Refining a minibinder against an SMI1/KNR4 family protein

The target was an SMI1/KNR4 family protein from Gammaproteobacteria, and the sequence used may represent one domain of it. Its partner was a 64-residue minibinder that met it with two helices.

Target sequence: MKLLDWIKANRPGNVTECDDRFEIEHQSGEHSTVFKSAEANTVTMNSLKSLGDVYTDFDGADLFSSTFKIASISTPKCVGDVELVESLSKFQDWVNQLNPSFPESVVPFMYQAGIGVYALGEESGKIYEWDDEQGVLTDEFDSLDQVLTEWLDAVA

Starting binder sequence: MTKREEKIEEMEKKYKKFADMTLKKRIKITGKKTWDELSEKDQKHFKRKTKVFYNYLVLLYFNQ

The site on the target combined a hydrophobic patch, formed by Ile115, Trp151, Ala154 and Val155, with many acidic residues, including Glu129, Asp131, Asp132, Glu133, Asp139, Glu150 and Asp153. The starting binder covered the patch with Phe18, Val52, Phe53 and Tyr56, and formed salt bridges to the acidic surface through Lys25, Arg48 and Lys49.

All structures and binding effects described here were predicted by computer, and none was measured in a laboratory. Each mutant carried two swaps in the binder and was compared with the baseline, meaning the best design up to that point. The first baseline was the starting binder.

1. With Met21Gln and Arg26Ala, the binder was predicted to hold the target far more loosely. In the baseline's first helix, Met21 had rested against the target's Glu150, while Arg26 had lain against the target's Thr138 and hydrogen-bonded to its backbone. An alanine side chain cannot make that bond, which may have mattered. The mutant could not be placed reliably on the target, however, so its new contacts were unknown. Neither swap was kept.

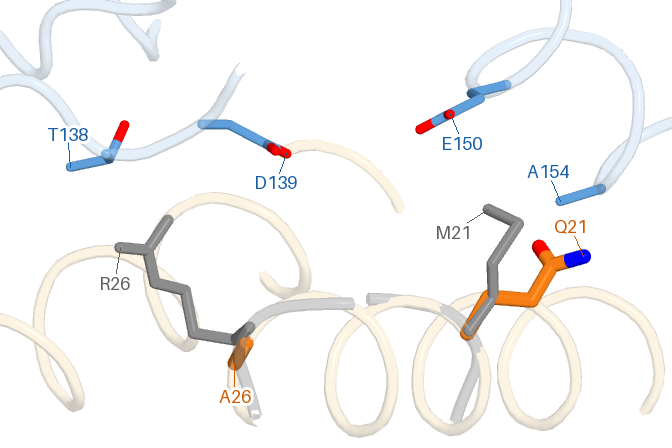
Arg26Ala and Met21Gln are overlaid on the baseline pose, with old side chains in gray, new ones in orange, and target residues Thr138, Asp139, Glu150 and Ala154 in blue. Each close-up shows one of several predicted models, with close polar atoms joined by dashes; the discussion ignores those that don't recur across predictions.

2. Phe18Ile and Arg26His modified the first helix, and the computed affinity fell sharply. The binder's Phe18 had packed against the target's Trp151 and Ala154, and its Arg26 had reached the backbone of the target's Thr138. No dependable model of the new complex emerged. Isoleucine lacks a broad aromatic face and histidine lacks arginine's reach, so either could have been responsible, and both were dropped.

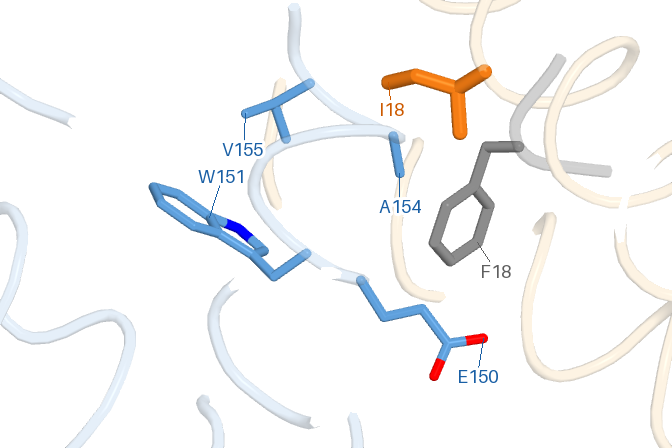
Phe18Ile is shown with target residues Glu150, Trp151, Ala154 and Val155.

3. In the presence of Met21Arg and Lys49Tyr, modelled binding appeared greatly diminished. Lys49, in the binder's second helix, had touched the target's Ile115 and formed salt bridges with its Glu129 and Asp139. Tyrosine would put a bulky, neutral ring beside those acids, a plausible cost. With the mutant's position uncertain, a contribution from Arg21 near the target's Glu150 could not be excluded. The baseline stayed as it was.

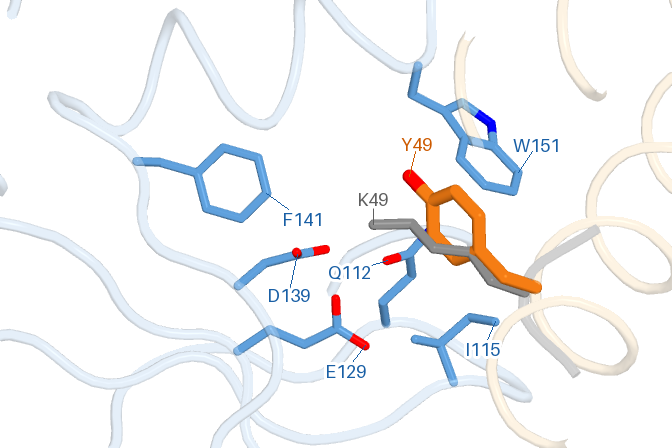
Lys49Tyr is shown among target residues including Ile115, Glu129, Asp139 and Trp151.

4. With Lys14His and Ile29Lys, the binder was expected to bind about as well as the baseline. His14 still touched the target's Val155, but hydrogen-bonded to the target backbone at Ala154 instead of Val155 and Ala156. Further along the first helix, Lys29 turned a packing contact with the target's Asp139 into a salt bridge. Meanwhile the binder's Lys25, Arg26 and Tyr56 lost packing against the target's Asp139, Thr138 and Val155, respectively. Gains and losses may have cancelled, and the mutant was not adopted.

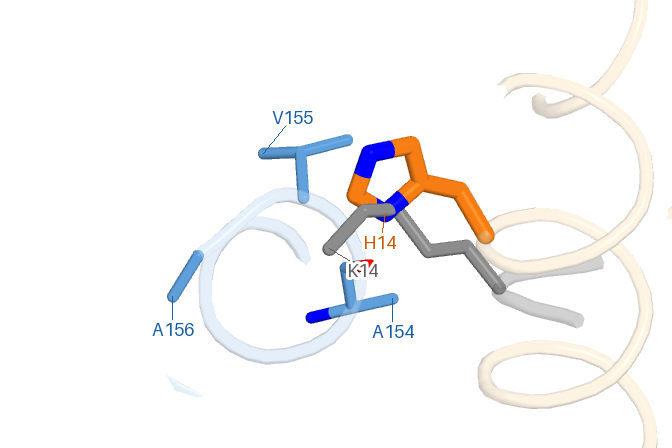
Lys14His is shown beside target residues Ala154, Val155 and Ala156.

5. The binder was next altered by Phe18Tyr and Leu57Val, and its predicted affinity dropped steeply. Tyrosine added a hydroxyl to the ring that had sat against the target's Trp151 and Ala154, and burying a polar group without a partner is usually costly. The binder's Leu57 had only grazed the target's Val155, although valine there could have destabilized the second helix. No trustworthy pose was available to test either idea, and the pair was discarded.

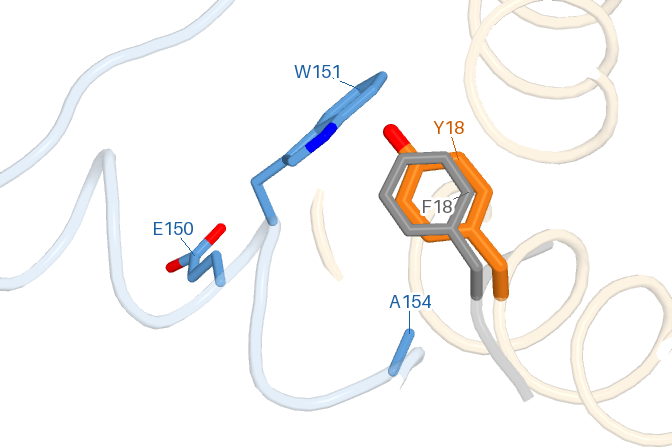
Phe18Tyr is overlaid on the baseline pose near target residues Glu150, Trp151 and Ala154.

6. With Lys14Phe and Ile29Lys present, computed binding appeared much weaker, so the baseline stood. The mutant had no well-defined placement, but it differed from mutant 4 only in having phenylalanine instead of histidine at binder position 14. Both lysine and histidine had hydrogen-bonded to the backbone at the end of the target chain. Phenylalanine's side chain cannot do so, which offered a likely explanation.

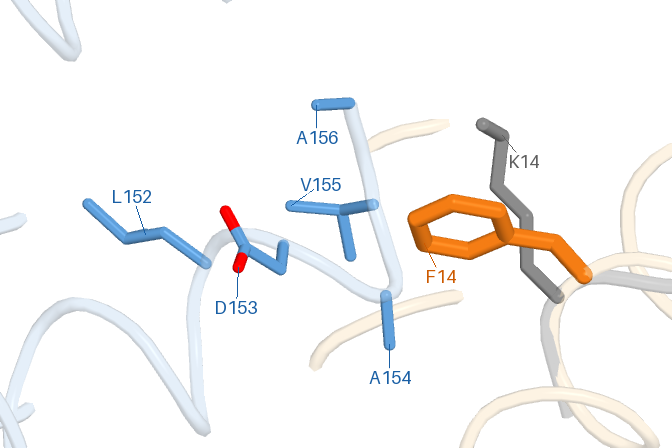
Lys14Phe is overlaid on the baseline pose beside target residues Leu152 through Ala156.

7. Carrying Arg26Ser and Arg48Ser, the binder was predicted to bind far more loosely. Its Arg48 had formed salt bridges with the target's Asp131, Asp132 and Glu133 and hydrogen-bonded to the target backbone at Gly114 and Ile115. Arginine suits such a pocket because its charged tip donates hydrogen bonds in several directions. Short, neutral serine probably could replace neither this network nor Arg26's bond to the target's Thr138. The new contacts could not be established, and both arginines were retained.

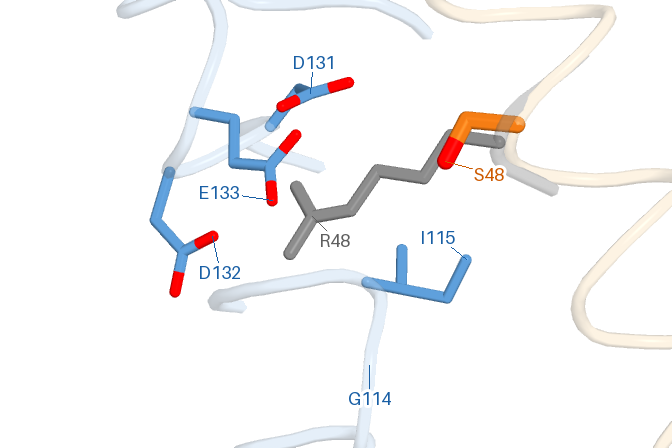
Arg48Ser is overlaid on the baseline pose among target residues Gly114, Ile115, Asp131, Asp132 and Glu133.

8. Met21Gln and Ile29Lys were introduced together, and the modelled affinity rose. Gln21 exchanged methionine's packing against the target's Glu150 for a hydrogen bond to its Asp153, and Lys29 again formed a salt bridge with the target's Asp139. Polar side chains seemed to suit this acidic edge, even though the binder's Lys25 lost a backbone bond to the target's Glu140 and its Arg26 stopped packing against the target's Thr138. Each swap had appeared earlier without a net gain, so neither could take sole credit. Both entered the new baseline.

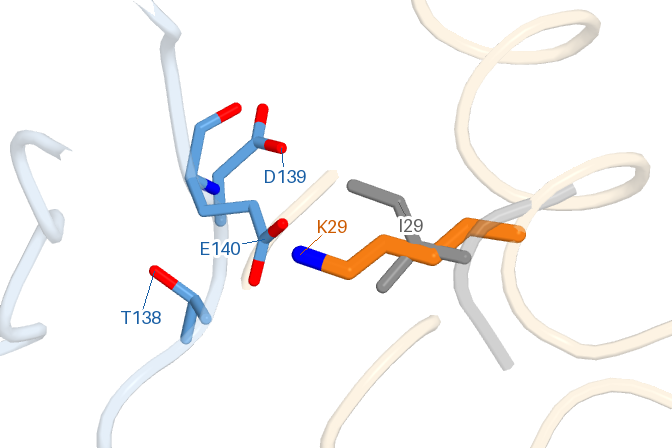
Ile29Lys is shown with target residues Thr138, Asp139 and Glu140.

9. In the presence of Asp20Glu and Tyr61Met, predicted binding appeared severely reduced. Neither original binder residue had made a lasting contact with the target, and the mutant gave no reliable complex. The contacts therefore did not explain this result, and the swaps were set aside.

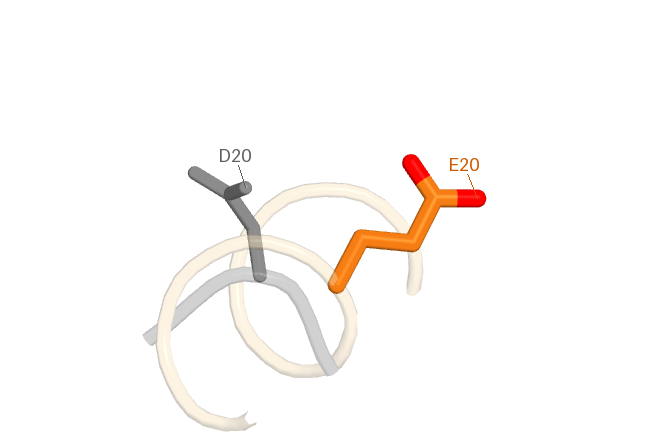
Asp20Glu is overlaid on the baseline pose, with no target residue near enough to be drawn.

10. With Lys14Met and Phe53Leu, the binder was computed to hold the target much less tightly. Its Phe53 had spanned the target's Trp151, Ala154 and Val155, while its Lys14 had hydrogen-bonded to the backbone of the target's Ala156. Leucine may have covered the hydrophobic patch less fully, and methionine, like phenylalanine before it, offered no side-chain donor at position 14. The mutant's own contacts were unresolved, and it was not kept.

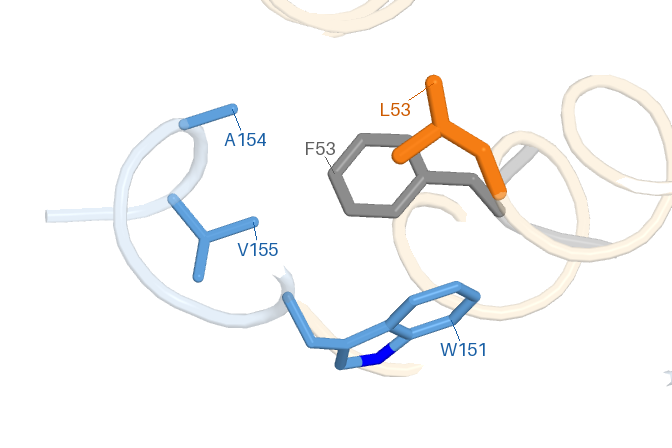
Phe53Leu is overlaid on the baseline pose against target residues Trp151, Ala154 and Val155.

11. Lys25Thr and Lys44Tyr changed one residue in each helix, and the expected affinity fell a long way. The binder's Lys25 had formed salt bridges with the target's Asp139 and Glu150, whereas Thr25 made no persistent contact. The bond from the binder's Gln21 to the target's Asp153 also disappeared. Tyr44 preserved packing against the target's Gln134 and added a hydrogen bond to its Glu133, but this apparently could not offset the losses. Both lysines stayed in the baseline.

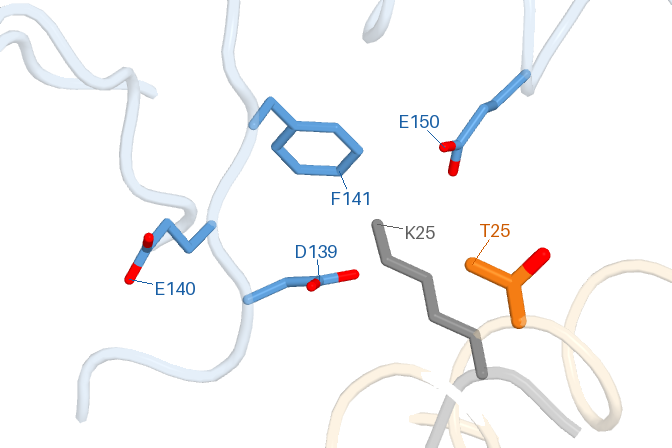
Lys25Thr is shown near target residues Asp139, Glu140, Phe141 and Glu150.

12. With Arg48His and Leu60Glu in the second helix, modelled binding appeared greatly diminished. Histidine is shorter than arginine and mostly neutral, so it was unlikely to sustain the salt bridges to the target's Asp131, Asp132 and Glu133. The binder's Leu60 had leaned on the target's Glu30, where another glutamate might be repelled. Both explanations remained inferences because no credible pose was found, and the pair was rejected.

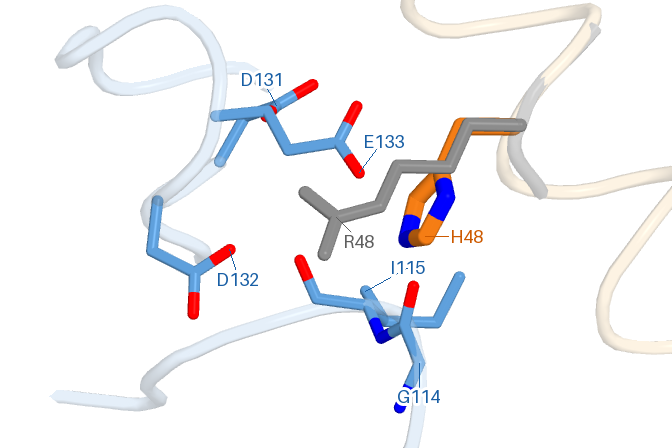
Arg48His is overlaid on the baseline pose among target residues Gly114, Ile115, Asp131, Asp132 and Glu133.

13. Bearing His45Arg and Gln64Arg, the binder was predicted to bind far more weakly. Its His45 had hydrogen-bonded to the target's Glu129, Asp131 and Thr138, and its terminal Gln64 to the backbone of the target's Ser28. Extra positive charge might seem suited to an acidic site, but arginine may have been too long to reproduce histidine's compact network. The mutant could not be positioned with confidence, and neither swap was carried forward.

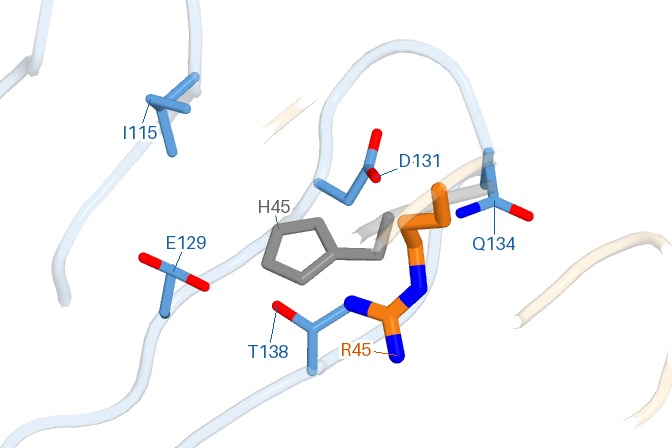
His45Arg is overlaid on the baseline pose near target residues including Glu129, Asp131 and Thr138.

14. The binder was modified through Ile27Ala and Lys41Glu, and its computed affinity dropped sharply. Its Lys41 had packed against the target's Gln134 and Val136 and used its own backbone to hydrogen-bond to that glutamine. Glutamate there may have been repelled by the acidic surface nearby. Ile27 had no regular contact with the target, though shortening it could have affected the binder's fold. No reliable structure settled the question, and the baseline was unchanged.

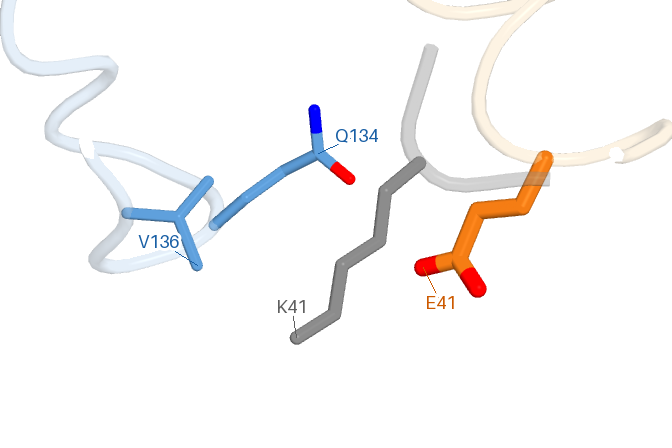
Lys41Glu is overlaid on the baseline pose beside target residues Gln134 and Val136.

15. In the presence of Glu6Lys and Lys41Val, predicted binding appeared enhanced. Val41 kept the backbone hydrogen bond to the target's Gln134 but lost lysine's packing, and binder position 6 made no steady target contact before or after. The contacts thus did not account for the gain, although the binder's slightly more positive net charge may have suited the acidic target. Both swaps joined the baseline.

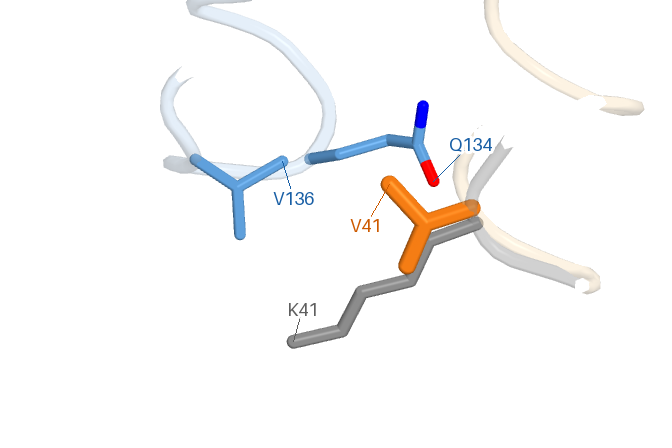
Lys41Val is shown beside target residues Gln134 and Val136.

16. With Arg26Lys and Lys49Arg, the binder was expected to bind much like the baseline. Lys26 traded the backbone bond to the target's Thr138 for a salt bridge with its Asp139. Arg49 kept the contacts with the target's Ile115 and Glu129 and also reached its Trp151. Nearby hydrogen bonds shifted, with the binder's Lys25 gaining one to the target's Glu140 backbone and its His45 losing one to the target's Asp131. Preserving long, positive side chains probably made the pair tolerable, but it was not adopted.

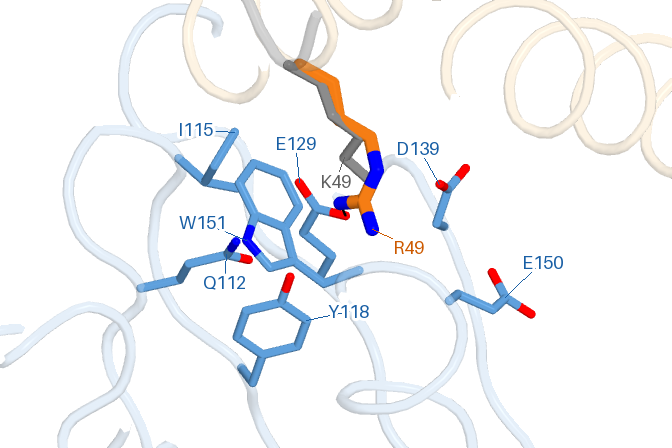
Lys49Arg is shown among target residues including Ile115, Glu129, Asp139 and Trp151.

17. Glu12Asp and Val52Ala were applied to the binder, and its modelled affinity increased. Ala52 still lay against the target's Gly114 and Ile115 but no longer reached its Trp151, and the binder's Lys25 lost packing against the target's Glu150. Binder position 12 had no stable target contact in either form. The contacts gave no clear reason for the improvement, though alanine favors helices more than valine does and might have eased a tight fit. Both swaps were carried forward.

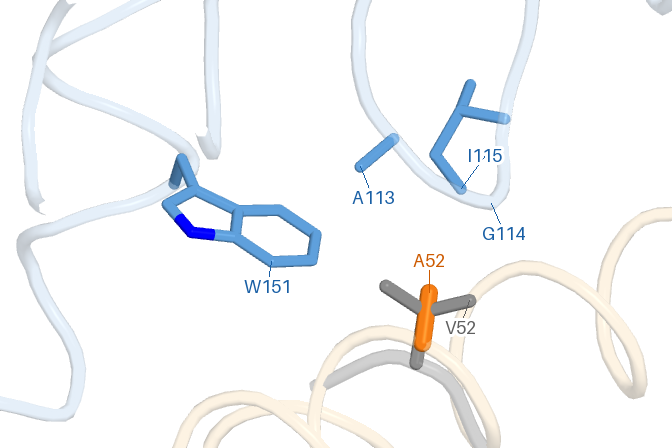
Val52Ala is shown with target residues Ala113, Gly114, Ile115 and Trp151.

18. With Phe18Ser and Leu60Val present, computed binding appeared far weaker. The binder's Phe18 had rested on the target's Trp151, and its Leu60 on the target's Glu30 and Val155. Both replacements were smaller and serine was also polar, so the hydrophobic patch was probably less well covered. The mutant's placement was too uncertain to confirm this, and it was dropped.

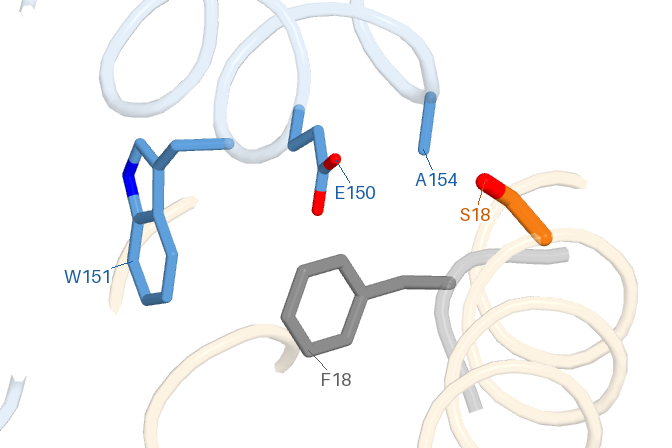
Phe18Ser is overlaid on the baseline pose near target residues Glu150, Trp151 and Ala154.

19. With Gln21His and Leu60Lys, the binder was predicted to hold the target much more loosely. His21 touched the target's Ala154 but lacked glutamine's hydrogen bond to its Asp153, while Lys60 gave up leucine's contacts with the target's Glu30 and Val155. Other packing shifted too, as the target's Ala154 gained contact with the binder's Phe18 and lost it with Lys17 and Phe53. The new contacts seemingly did not repay the losses, and the baseline stood.

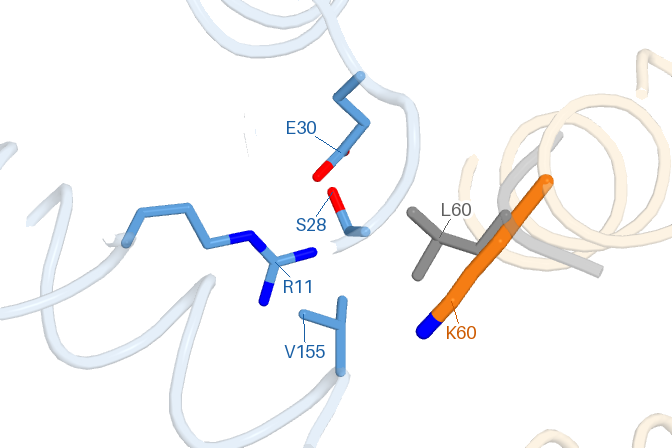
Leu60Lys is shown near target residues Arg11, Ser28, Glu30 and Val155.

The best design overall was mutant 17, which was predicted to bind far better than the starting binder. It carried Glu6Lys, Glu12Asp, Met21Gln, Ile29Lys, Lys41Val and Val52Ala, and its interface was modelled with confidence.

Final binder sequence: MTKREKKIEEMDKKYKKFADQTLKKRIKKTGKKTWDELSEVDQKHFKRKTKAFYNYLVLLYFNQ

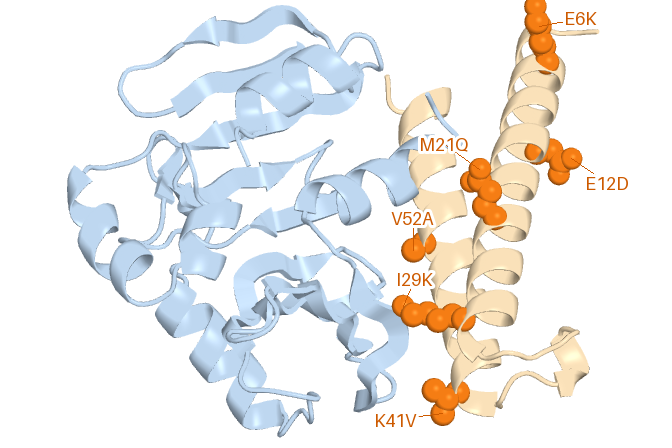
The whole final complex is shown with the target in pale blue, the binder in pale orange, and the side chains that differ from the start as orange spheres.

Across the acidic part of the site, the predictions favored positive or hydrogen-bonding side chains of suitable length. The binder's Arg48 engaged the target's Asp131, Asp132 and Glu133, its compact His45 bonded to the target's Glu129, Asp131 and Thr138, and its Lys25 bridged the target's Asp139 and Glu150. Binder positions 26 and 49 tolerated a joint exchange of arginine and lysine. Gln21 and Lys29 were favored as a pair, facing the target's Asp153 and Asp139.

Over the hydrophobic patch, the predictions favored keeping phenylalanine at binder positions 18 and 53, leucine at 60 and a hydrogen-bond donor at 14, while a small alanine sufficed at 52. The binder's Tyr56 packed there too and bonded to the target's Arg11 and Glu30, but it was never varied.

The changes to avoid, on these predictions, were replacing the interface phenylalanines, removing the positive charge at binder positions 25, 26, 48 or 49, lengthening His45 to arginine, and placing an acid at 41 or either charge at 60. Because the swaps came in pairs, these preferences for single positions remained inferences. Taken together, they pointed to a binder that covered the target's Trp151 patch with aromatic rings and met the neighboring acids with well-placed basic and polar side chains.